Researcher: The target is a LytR/AlgR family response regulator transcription factor from Bacteroidota, possibly a single domain of it. The binder is a 92-residue minibinder. How does the starting design sit?
Target sequence: MSDILYIEGLKDYVIIYLVTQKVITLMNIKTIHDLLPKSFFVRVSKSYIINVNNIDSVDNNTVYIGENEIPIGNVYRDHFFNEFVTRKILSK
Starting design: QRRRYLRAKVRFDDDGDESAYVYQYRDENGERVYVLTPTGEPFDFEEELAQLSDETRRRYRRLQARFLARLFANGSLLRFLRRAQRRLRRRQ

Folding the sequences together gives this model.
């Protein structure tokens, strides 16, 4: 689970990004999110689920994981920051 | 034209009969891409999904959801991919 960096949803399939490789499978983003532990995997837009354990940094609009820049959707911003910030504070 | 790919049938648990098909190719950047399909056939998600009925797509998604649920519950995705890579190497 920690080896998954983030997940991208497309019309009819998802791309699971690992460190040096990726997995493509017929799946929608809502369903794959339901299969993953919510403590680690947060949906940040219509198209992206982020593994919070692999976040390098975050600004108001973007999550940075390695060299990847993942945009945060407007309607997801408050939920993501509330969950992510709360979880980081409590986990300290 | 289909991408050049390697394929293997890989068991995903040691005490069951269940297997999945894994296809591998390298993308434009040379990175390894695995494709998990619900069938034993190669599958170009963009071209072939467009031709499936909604009922068939839903059935395939259900099959993939059960498969991924098993892999995620056991923490087995990387173990499954390592098994797949060993099988694919032998076929080369």
């Amino acid at each position: 689970m920690s080896d998954i960096l983030y997940i991208e949803g497309l019309k009819d399939y998802v791309i699971i990004y690992l460190v040096t490789q990726k997995v493509i499978t017929l799946m929608n983003i809502k369903t794959i999110h339901d299969l993953l532990p919510k403590s680690f995997f947060v949906r940040v837009s219509k198209s992206y689920i982020i593994n919070v354990n692999n976040i390098d940094s975050v600004d108001n609009n973007t999550v940075y994981i390695g060299e990847n820049e993942i945009p945060i959707g407007n309607v997801y911003r408050d939920h993501f920051f509330n969950e992510f910030v709360t979880r980081k504070i409590l986990s300290k | 034209q289909r991408r050049r790919y390697l394929r293997a049938k890989v068991r995903f648990d040691d005490d069951g009969d269940e297997s999945a098909y894994v296809y591998q190719y390298r993308d434009e950047n040379g990175e390894r891409v695995y494709v998990l399909t619900p069938t034993g056939e190669p599958f170009d998600f963009e071209e072939e999904l467009a031709q499936l009925s909604d009922e068939t797509r839903r059935r395939y998604r259900r099959l993939q959801a059960r498969f991924l649920a098993r892999l995620f519950a056991n923490g087995s995705l990387l173990r499954f991919l390592r098994r797949a890579q060993r099988r694919l190497r032998r076929r080369q």

Modeller: Its third strand lies along the target strand running from Lys22 to Leu26, with backbone H-bonds from binder Arg32, Tyr34 and Leu36. Helix 1 brings Phe45, Glu46 and Leu49 to target Tyr13, Asp12 and the strand's far end. Helix 2 crosses Leu26, Met27 and the target helix holding Ile32 and Leu35, while helix 3 adds Leu78 and Leu81. Two salt bridges frame the site: binder Asp27 with target Lys22, and binder Arg61 with target Asp12. Structures and binding effects alike are computed from modelled interfaces, not measured, so whether any of these designs really binds is unknown.

Researcher: Start with A65I. Ala65 is on helix 2, packed against target Met27. Does a larger greasy residue help?

Modeller: Predicted binding is unchanged, so the starting design remains the current lead. Ile65 keeps Met27 and adds target Thr31, but binder Arg61 loses its salt bridge with Asp12 and its packing on Met27. The gain and the losses may offset each other.

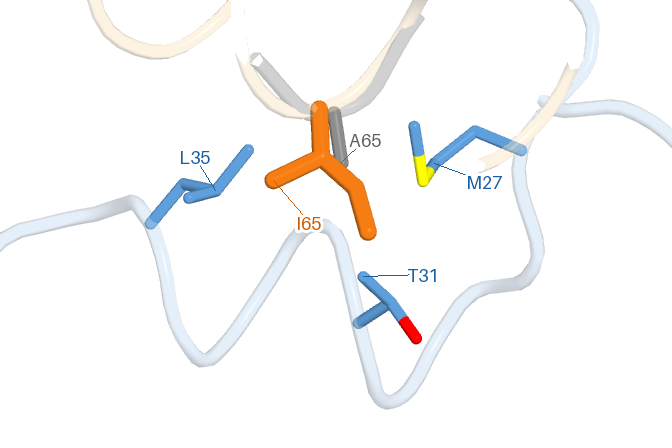
A65I on the binder, with the old side chain in gray, the new one in orange and target Met27, Thr31 and Leu35 in blue. Only one of the repeated predictions is pictured each time, with dashes for its possible hydrogen bonds; the text counts only contacts that most of the models share.

Researcher: And A65F, which puts an aromatic ring in place of the same small side chain on Met27?

Modeller: The calculation sees no real difference, and the lead stays. Phe65 trades Met27 for target Thr31 and Leu35, and Arg61 again loses its packing on Met27. The position seems to tolerate size without rewarding it, perhaps because new contacts replace old ones.

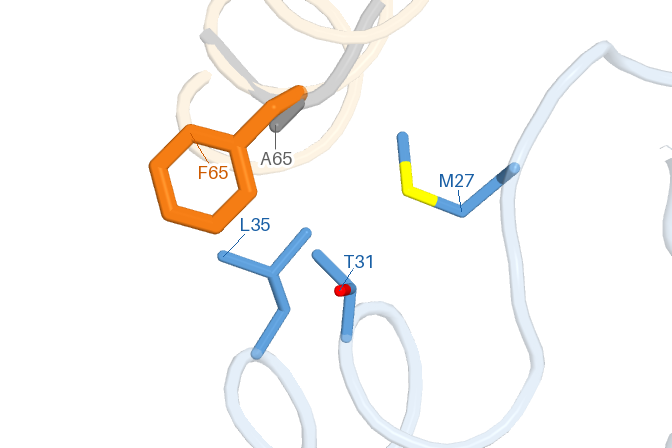
A65F beside target Met27, Thr31 and Leu35.

Researcher: Next is L36S, on strand 3. Leu36 packs on target Val23, and its backbone H-bonds with Ile24. What happens with a small polar side chain?

Modeller: The mutation is strongly disfavored by the calculation, a large predicted loss, and it isn't carried forward. Ser36 keeps the backbone H-bond but no longer packs on Val23. Binder Leu77 picks up target Ile4, which doesn't make up for it. The likely reason is that serine is too small and polar to replace leucine's greasy contact.

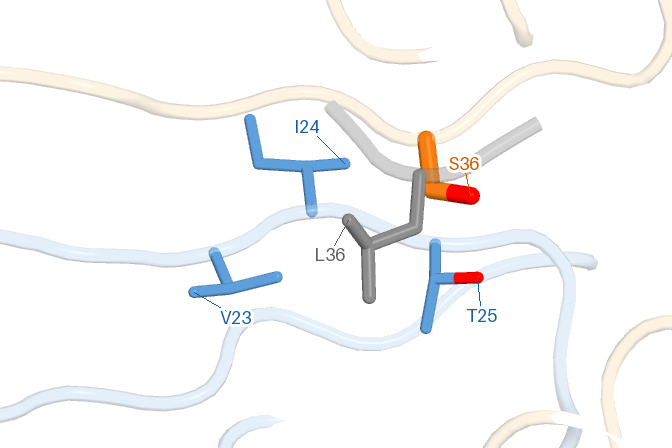
L36S on binder strand 3, near target Val23, Ile24 and Thr25.

Researcher: Now F45M on helix 1. Phe45 packs on four target residues: Tyr13, Ile24, Thr25 and Leu26. Can a flexible side chain stand in for the ring?

Modeller: Predicted affinity holds level, and the current lead is kept. Met45 makes only light contact with Ile24 and Leu26, and binder Tyr34 loses its packing on target Val23. Contacts this much thinner might suggest a loss, so they don't explain the result.

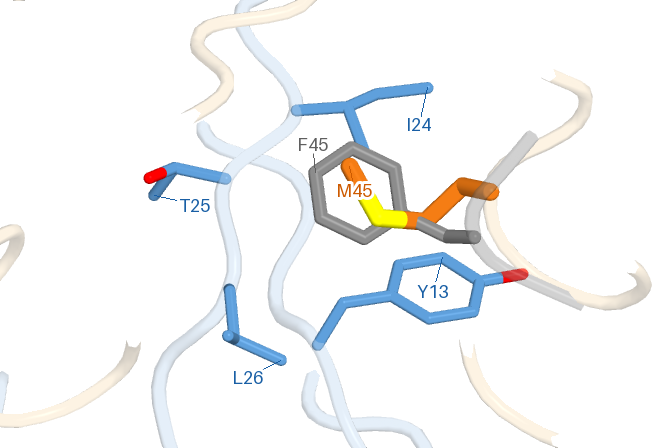
F45M on helix 1, with target Tyr13, Ile24, Thr25 and Leu26.

Researcher: What about A8V? Ala8 is on strand 1 and has no steady contact with the target.

Modeller: No predicted change, and no change of lead. Val8 doesn't reach the target either. Tyr34 loses its packing on Val23, apparently at little cost. A modest change in size away from the interface would be expected to matter little.

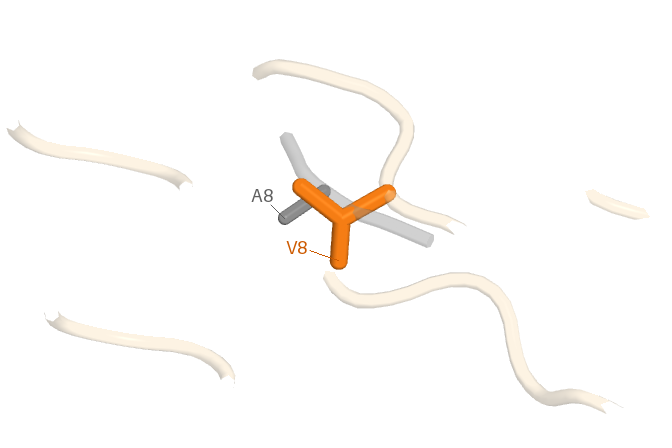
A8V on binder strand 1, with no target residue close enough to be drawn.

Researcher: Then Y60F. Tyr60, on helix 2, packs on target Leu26. Does its hydroxyl matter?

Modeller: Apparently not: the variant comes out even with the current lead, which stays. Phe60 still packs on Leu26, although Tyr34 loses Val23 and binder Glu46 loses its H-bond to target Tyr13. The ring probably supplies most of what this greasy spot uses.

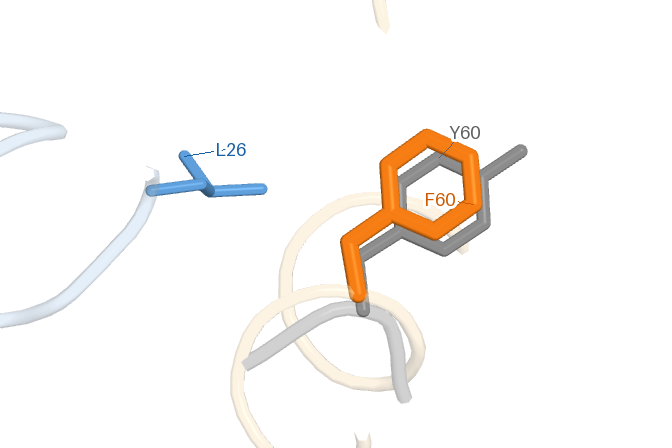
Y60F facing target Leu26.

Researcher: Y25Q is on strand 2, where Tyr25 only grazes target Ile24. Is that side chain replaceable by a polar, non-aromatic one?

Modeller: Predicted binding is reduced, so the mutation is dropped. Gln25 has no steady target contact, and Glu46 no longer packs on Tyr13. Phe72 and Leu77 of the binder both gain target Ile4, yet the result is still a loss. Losing the aromatic ring is a plausible cause, though so light a contact can't account for much.

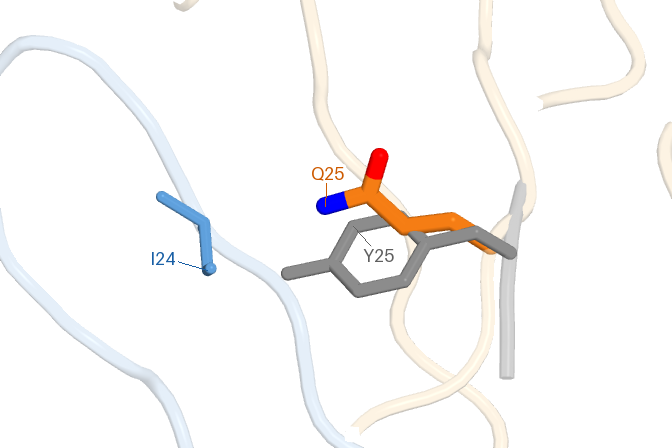
Y25Q on binder strand 2, close to target Ile24.

Researcher: How about A69G, where Ala69 on helix 2 lightly touches target Leu35?

Modeller: The two designs are ranked about equal, and the lead stands. Gly69 keeps the same light touch on Leu35. With so little side chain removed, a small effect is unsurprising.

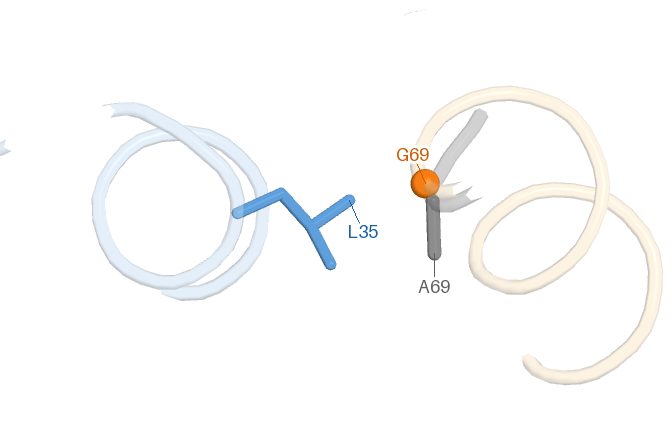
A69G on helix 2, by target Leu35.

Researcher: Back to Phe45, still packed on Tyr13, Ile24, Thr25 and Leu26 in the current lead. What does F45L do?

Modeller: It is neither favored nor disfavored, and the lead is unaltered. Leu45 holds Tyr13 and Ile24 but gives up Thr25 and Leu26. Nearby, Glu46 loses both its H-bond to Tyr13 and its packing there, and Arg61 loses Met27. As with methionine, the contacts shrink without a predicted penalty, and the contact list doesn't say why.

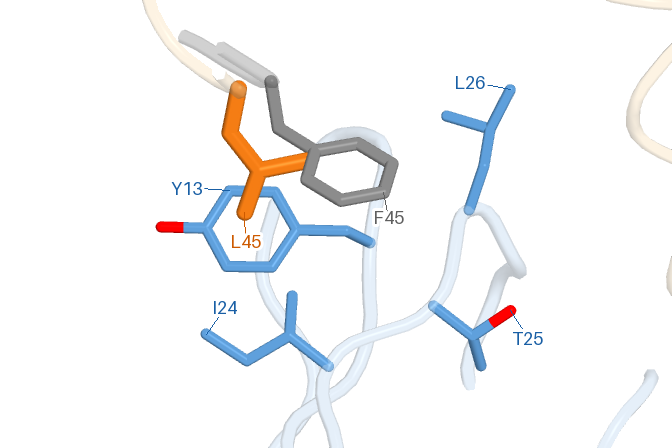
F45L, with target Tyr13, Ile24, Thr25 and Leu26 drawn.

Researcher: And F45Y, which keeps the ring on those four residues and adds a hydroxyl?

Modeller: Predicted affinity neither increases nor decreases, so Phe45 stays. Tyr45 keeps all four contacts and adds an H-bond to the backbone of target Leu26. That bond may do little more than repay the cost of burying a polar group.

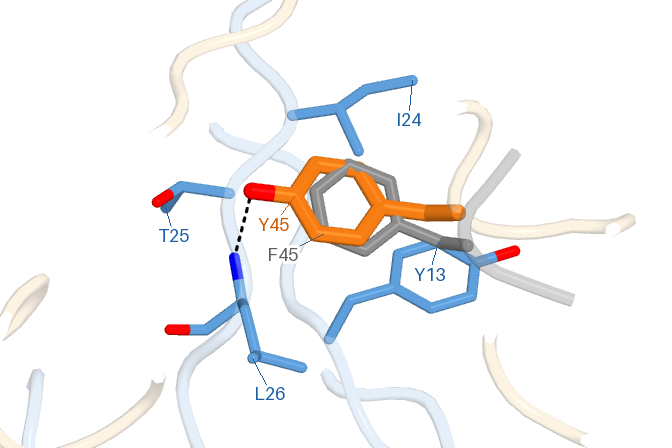
F45Y among target Tyr13, Ile24, Thr25 and Leu26.

Researcher: Q64Y next. Gln64, on helix 2, H-bonds to target Thr25. Is a large aromatic side chain better there?

Modeller: It makes no predicted difference, and the current lead holds. Tyr64 gives up the H-bond and packs on Thr25 and Leu26 instead. Binder Arg32 gains an H-bond to target Gln21 and Leu68 packs on Thr25, while Arg61 loses Met27. Packing may simply be substituting for the lost polar contact.

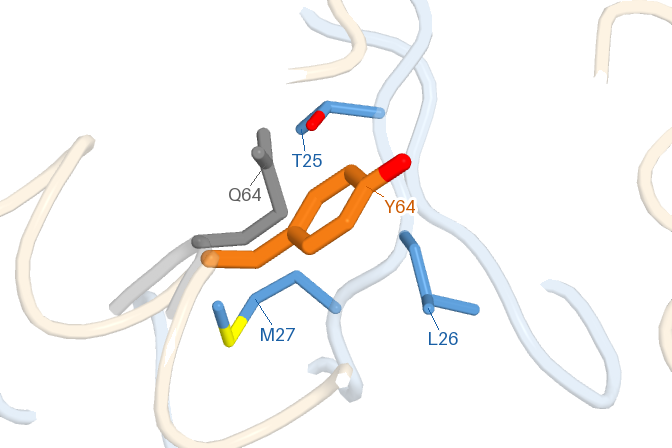
Q64Y on helix 2, near target Thr25, Leu26 and Met27.

Researcher: L68Y is one turn along. Leu68 lightly touches target Thr25, Met27, Ile32 and Leu35. Could tyrosine make more of that spot?

Modeller: The calculation disfavors it, and Leu68 is retained. Tyr68 does pack on target Ile16, Thr25 and Met27, but it leaves Ile32 and Leu35. Arg61 gains an H-bond to the backbone of Asp12, Gln64 packs on Met27 and Leu77 reaches Ile4, whereas Glu46 loses both contacts with Tyr13. Tyrosine is bulkier and more polar than leucine, which may suit this greasy patch less well.

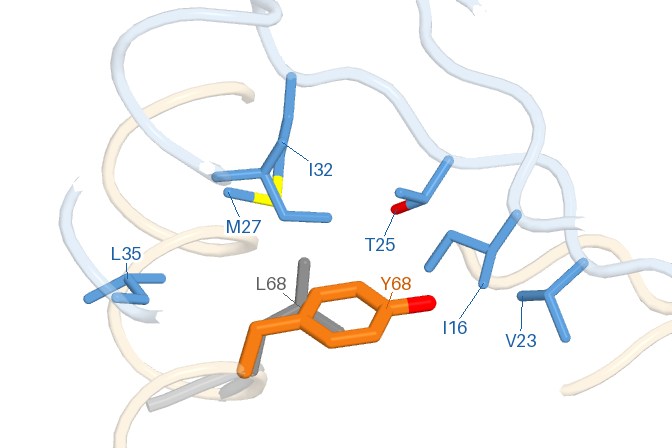
L68Y, with target Ile16, Val23, Thr25, Met27, Ile32 and Leu35.

Researcher: Does V35I matter? Val35, on strand 3, just touches target Ile24.

Modeller: Predicted binding stays where it was, as does the lead. Ile35 touches Ile24 just as lightly, and Leu77 gains Ile4. One greasy side chain has replaced another of similar size, so little change is expected.

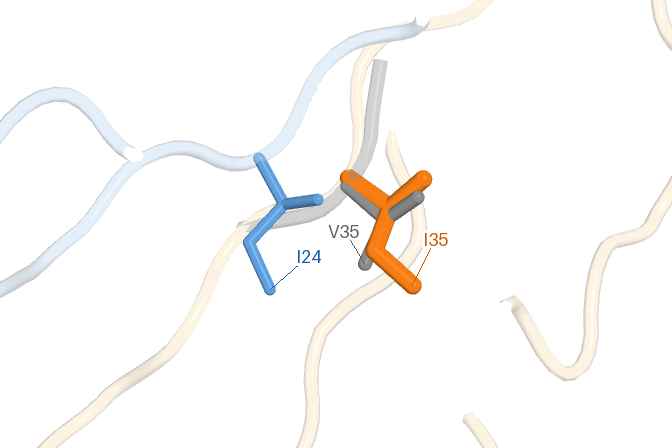
V35I on binder strand 3, next to target Ile24.

Researcher: Consider A20M. Ala20 is on strand 2 and makes no steady contact with the target.

Modeller: This one is a predicted gain, and A20M becomes the current lead. Met20 doesn't contact the target steadily either. The one listed change is Leu77 packing on Ile4, which also appears in variants that score no better or worse, so the contacts don't explain the improvement.

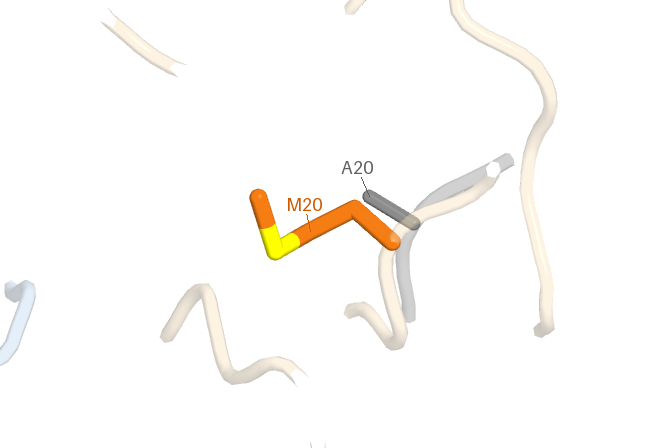
A20M on binder strand 2, with no target residue near enough to be drawn.

Researcher: With Met20 in place, try R57N. Arg57, on helix 2, forms a salt bridge with target Asp12.

Modeller: Predicted affinity is essentially the same, and the lead keeps Arg57. Asn57 has no steady target contact, and Tyr34 loses its packing on Gln21. Arg61 can also pair with Asp12, which may be why losing one positive charge is tolerated.

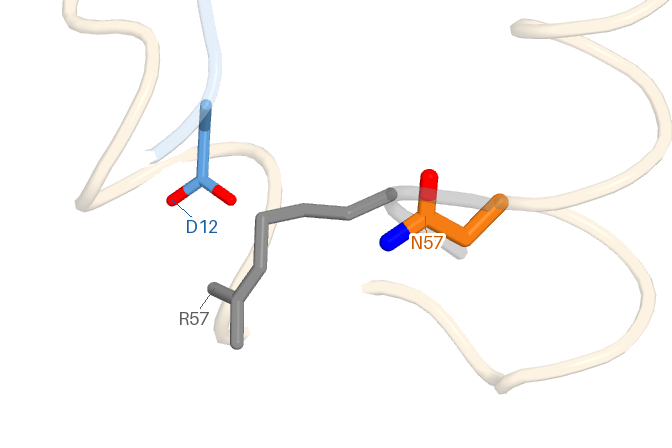
R57N, with target Asp12 drawn.

Researcher: Now Q64S, again at the position that H-bonds to Thr25. Does a much shorter polar side chain still work?

Modeller: Predicted binding is improved, and Q64S joins A20M in the current lead. Ser64 keeps the H-bond to Thr25 and adds one to the backbone of Leu26. The backbone of binder Leu36 also H-bonds to Thr25, though Phe72 loses Ile32. The extra H-bonding is a likely contributor.

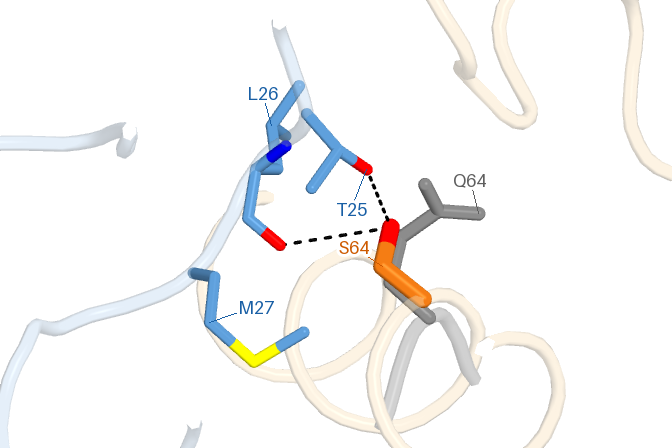
Q64S on helix 2, beside target Thr25, Leu26 and Met27.

Researcher: E31R reverses a charge on strand 3, where Glu31 barely meets target Thr20. What follows?

Modeller: The balance is neutral, and Glu31 stays in the lead. Arg31 packs on Thr20, Gln21 and Lys22, but it puts a positive charge close to positive Lys22. The salt bridge between Asp27 and Lys22 is lost, as is Phe72's packing on Ile4. Repulsion may be cancelling the added contact.

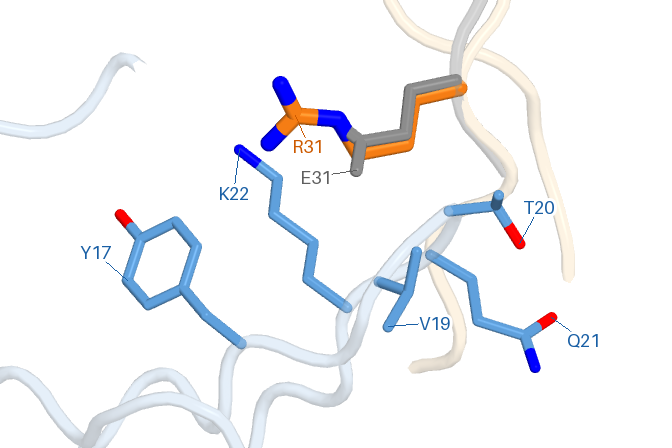
E31R near target Tyr17, Val19, Thr20, Gln21 and Lys22.

Researcher: One more look at Tyr25, which still brushes Ile24. What does Y25F do?

Modeller: The calculation is indifferent to it, so the lead keeps Tyr25. Phe25 loses the light touch on Ile24, while Phe72 packs on Ile32. Set beside the loss with glutamine, this suggests that the ring matters more than the hydroxyl.

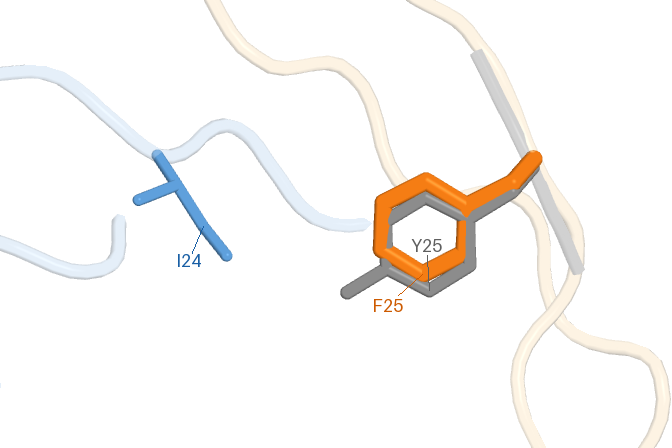
Y25F on binder strand 2, with target Ile24.

Researcher: So which design is best overall, and how does it differ from the start?

Modeller: The best is the starting design with A20M + Q64S. It is predicted to be far better than the start, and its modelled interface is a confident one. The strand pairing and both framing salt bridges are all still there.
Final design: QRRRYLRAKVRFDDDGDESMYVYQYRDENGERVYVLTPTGEPFDFEEELAQLSDETRRRYRRLSARFLARLFANGSLLRFLRRAQRRLRRRQ

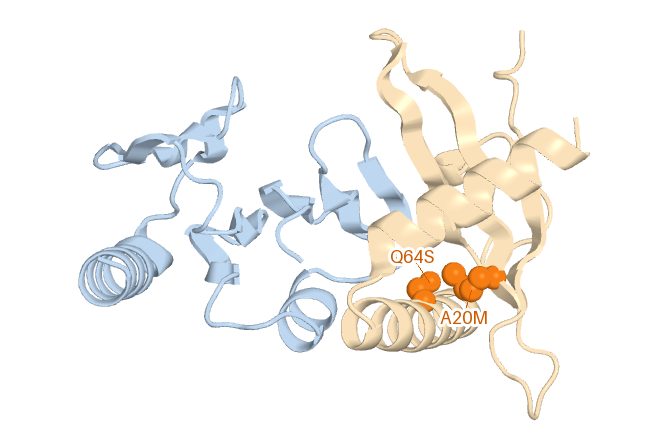
The whole final complex, with the target in pale blue, the binder in pale orange and the side chains that differ from the start, Met20 and Ser64, as orange spheres.

Researcher: What does this target want from a binder?

Modeller: The predictions favor a strand paired with Lys22 to Leu26, carrying a greasy residue at position 36; a small polar one there is the costliest change seen. Position 64 favors a short polar side chain that can H-bond around Thr25 and Leu26. Position 68 prefers leucine to tyrosine, and position 25 an aromatic ring to glutamine. Methionine at 20 helps for reasons the contacts don't show.

Positions 45, 60 and 65 face the target yet accept the greasy or aromatic swaps tried, so extra bulk or contact there isn't a predicted gain in itself. Near Asp12, positive charge is sensible, though Arg57 alone is dispensable. Near Lys22, negative charge such as Asp27 fits, and added positive charge brings no predicted benefit.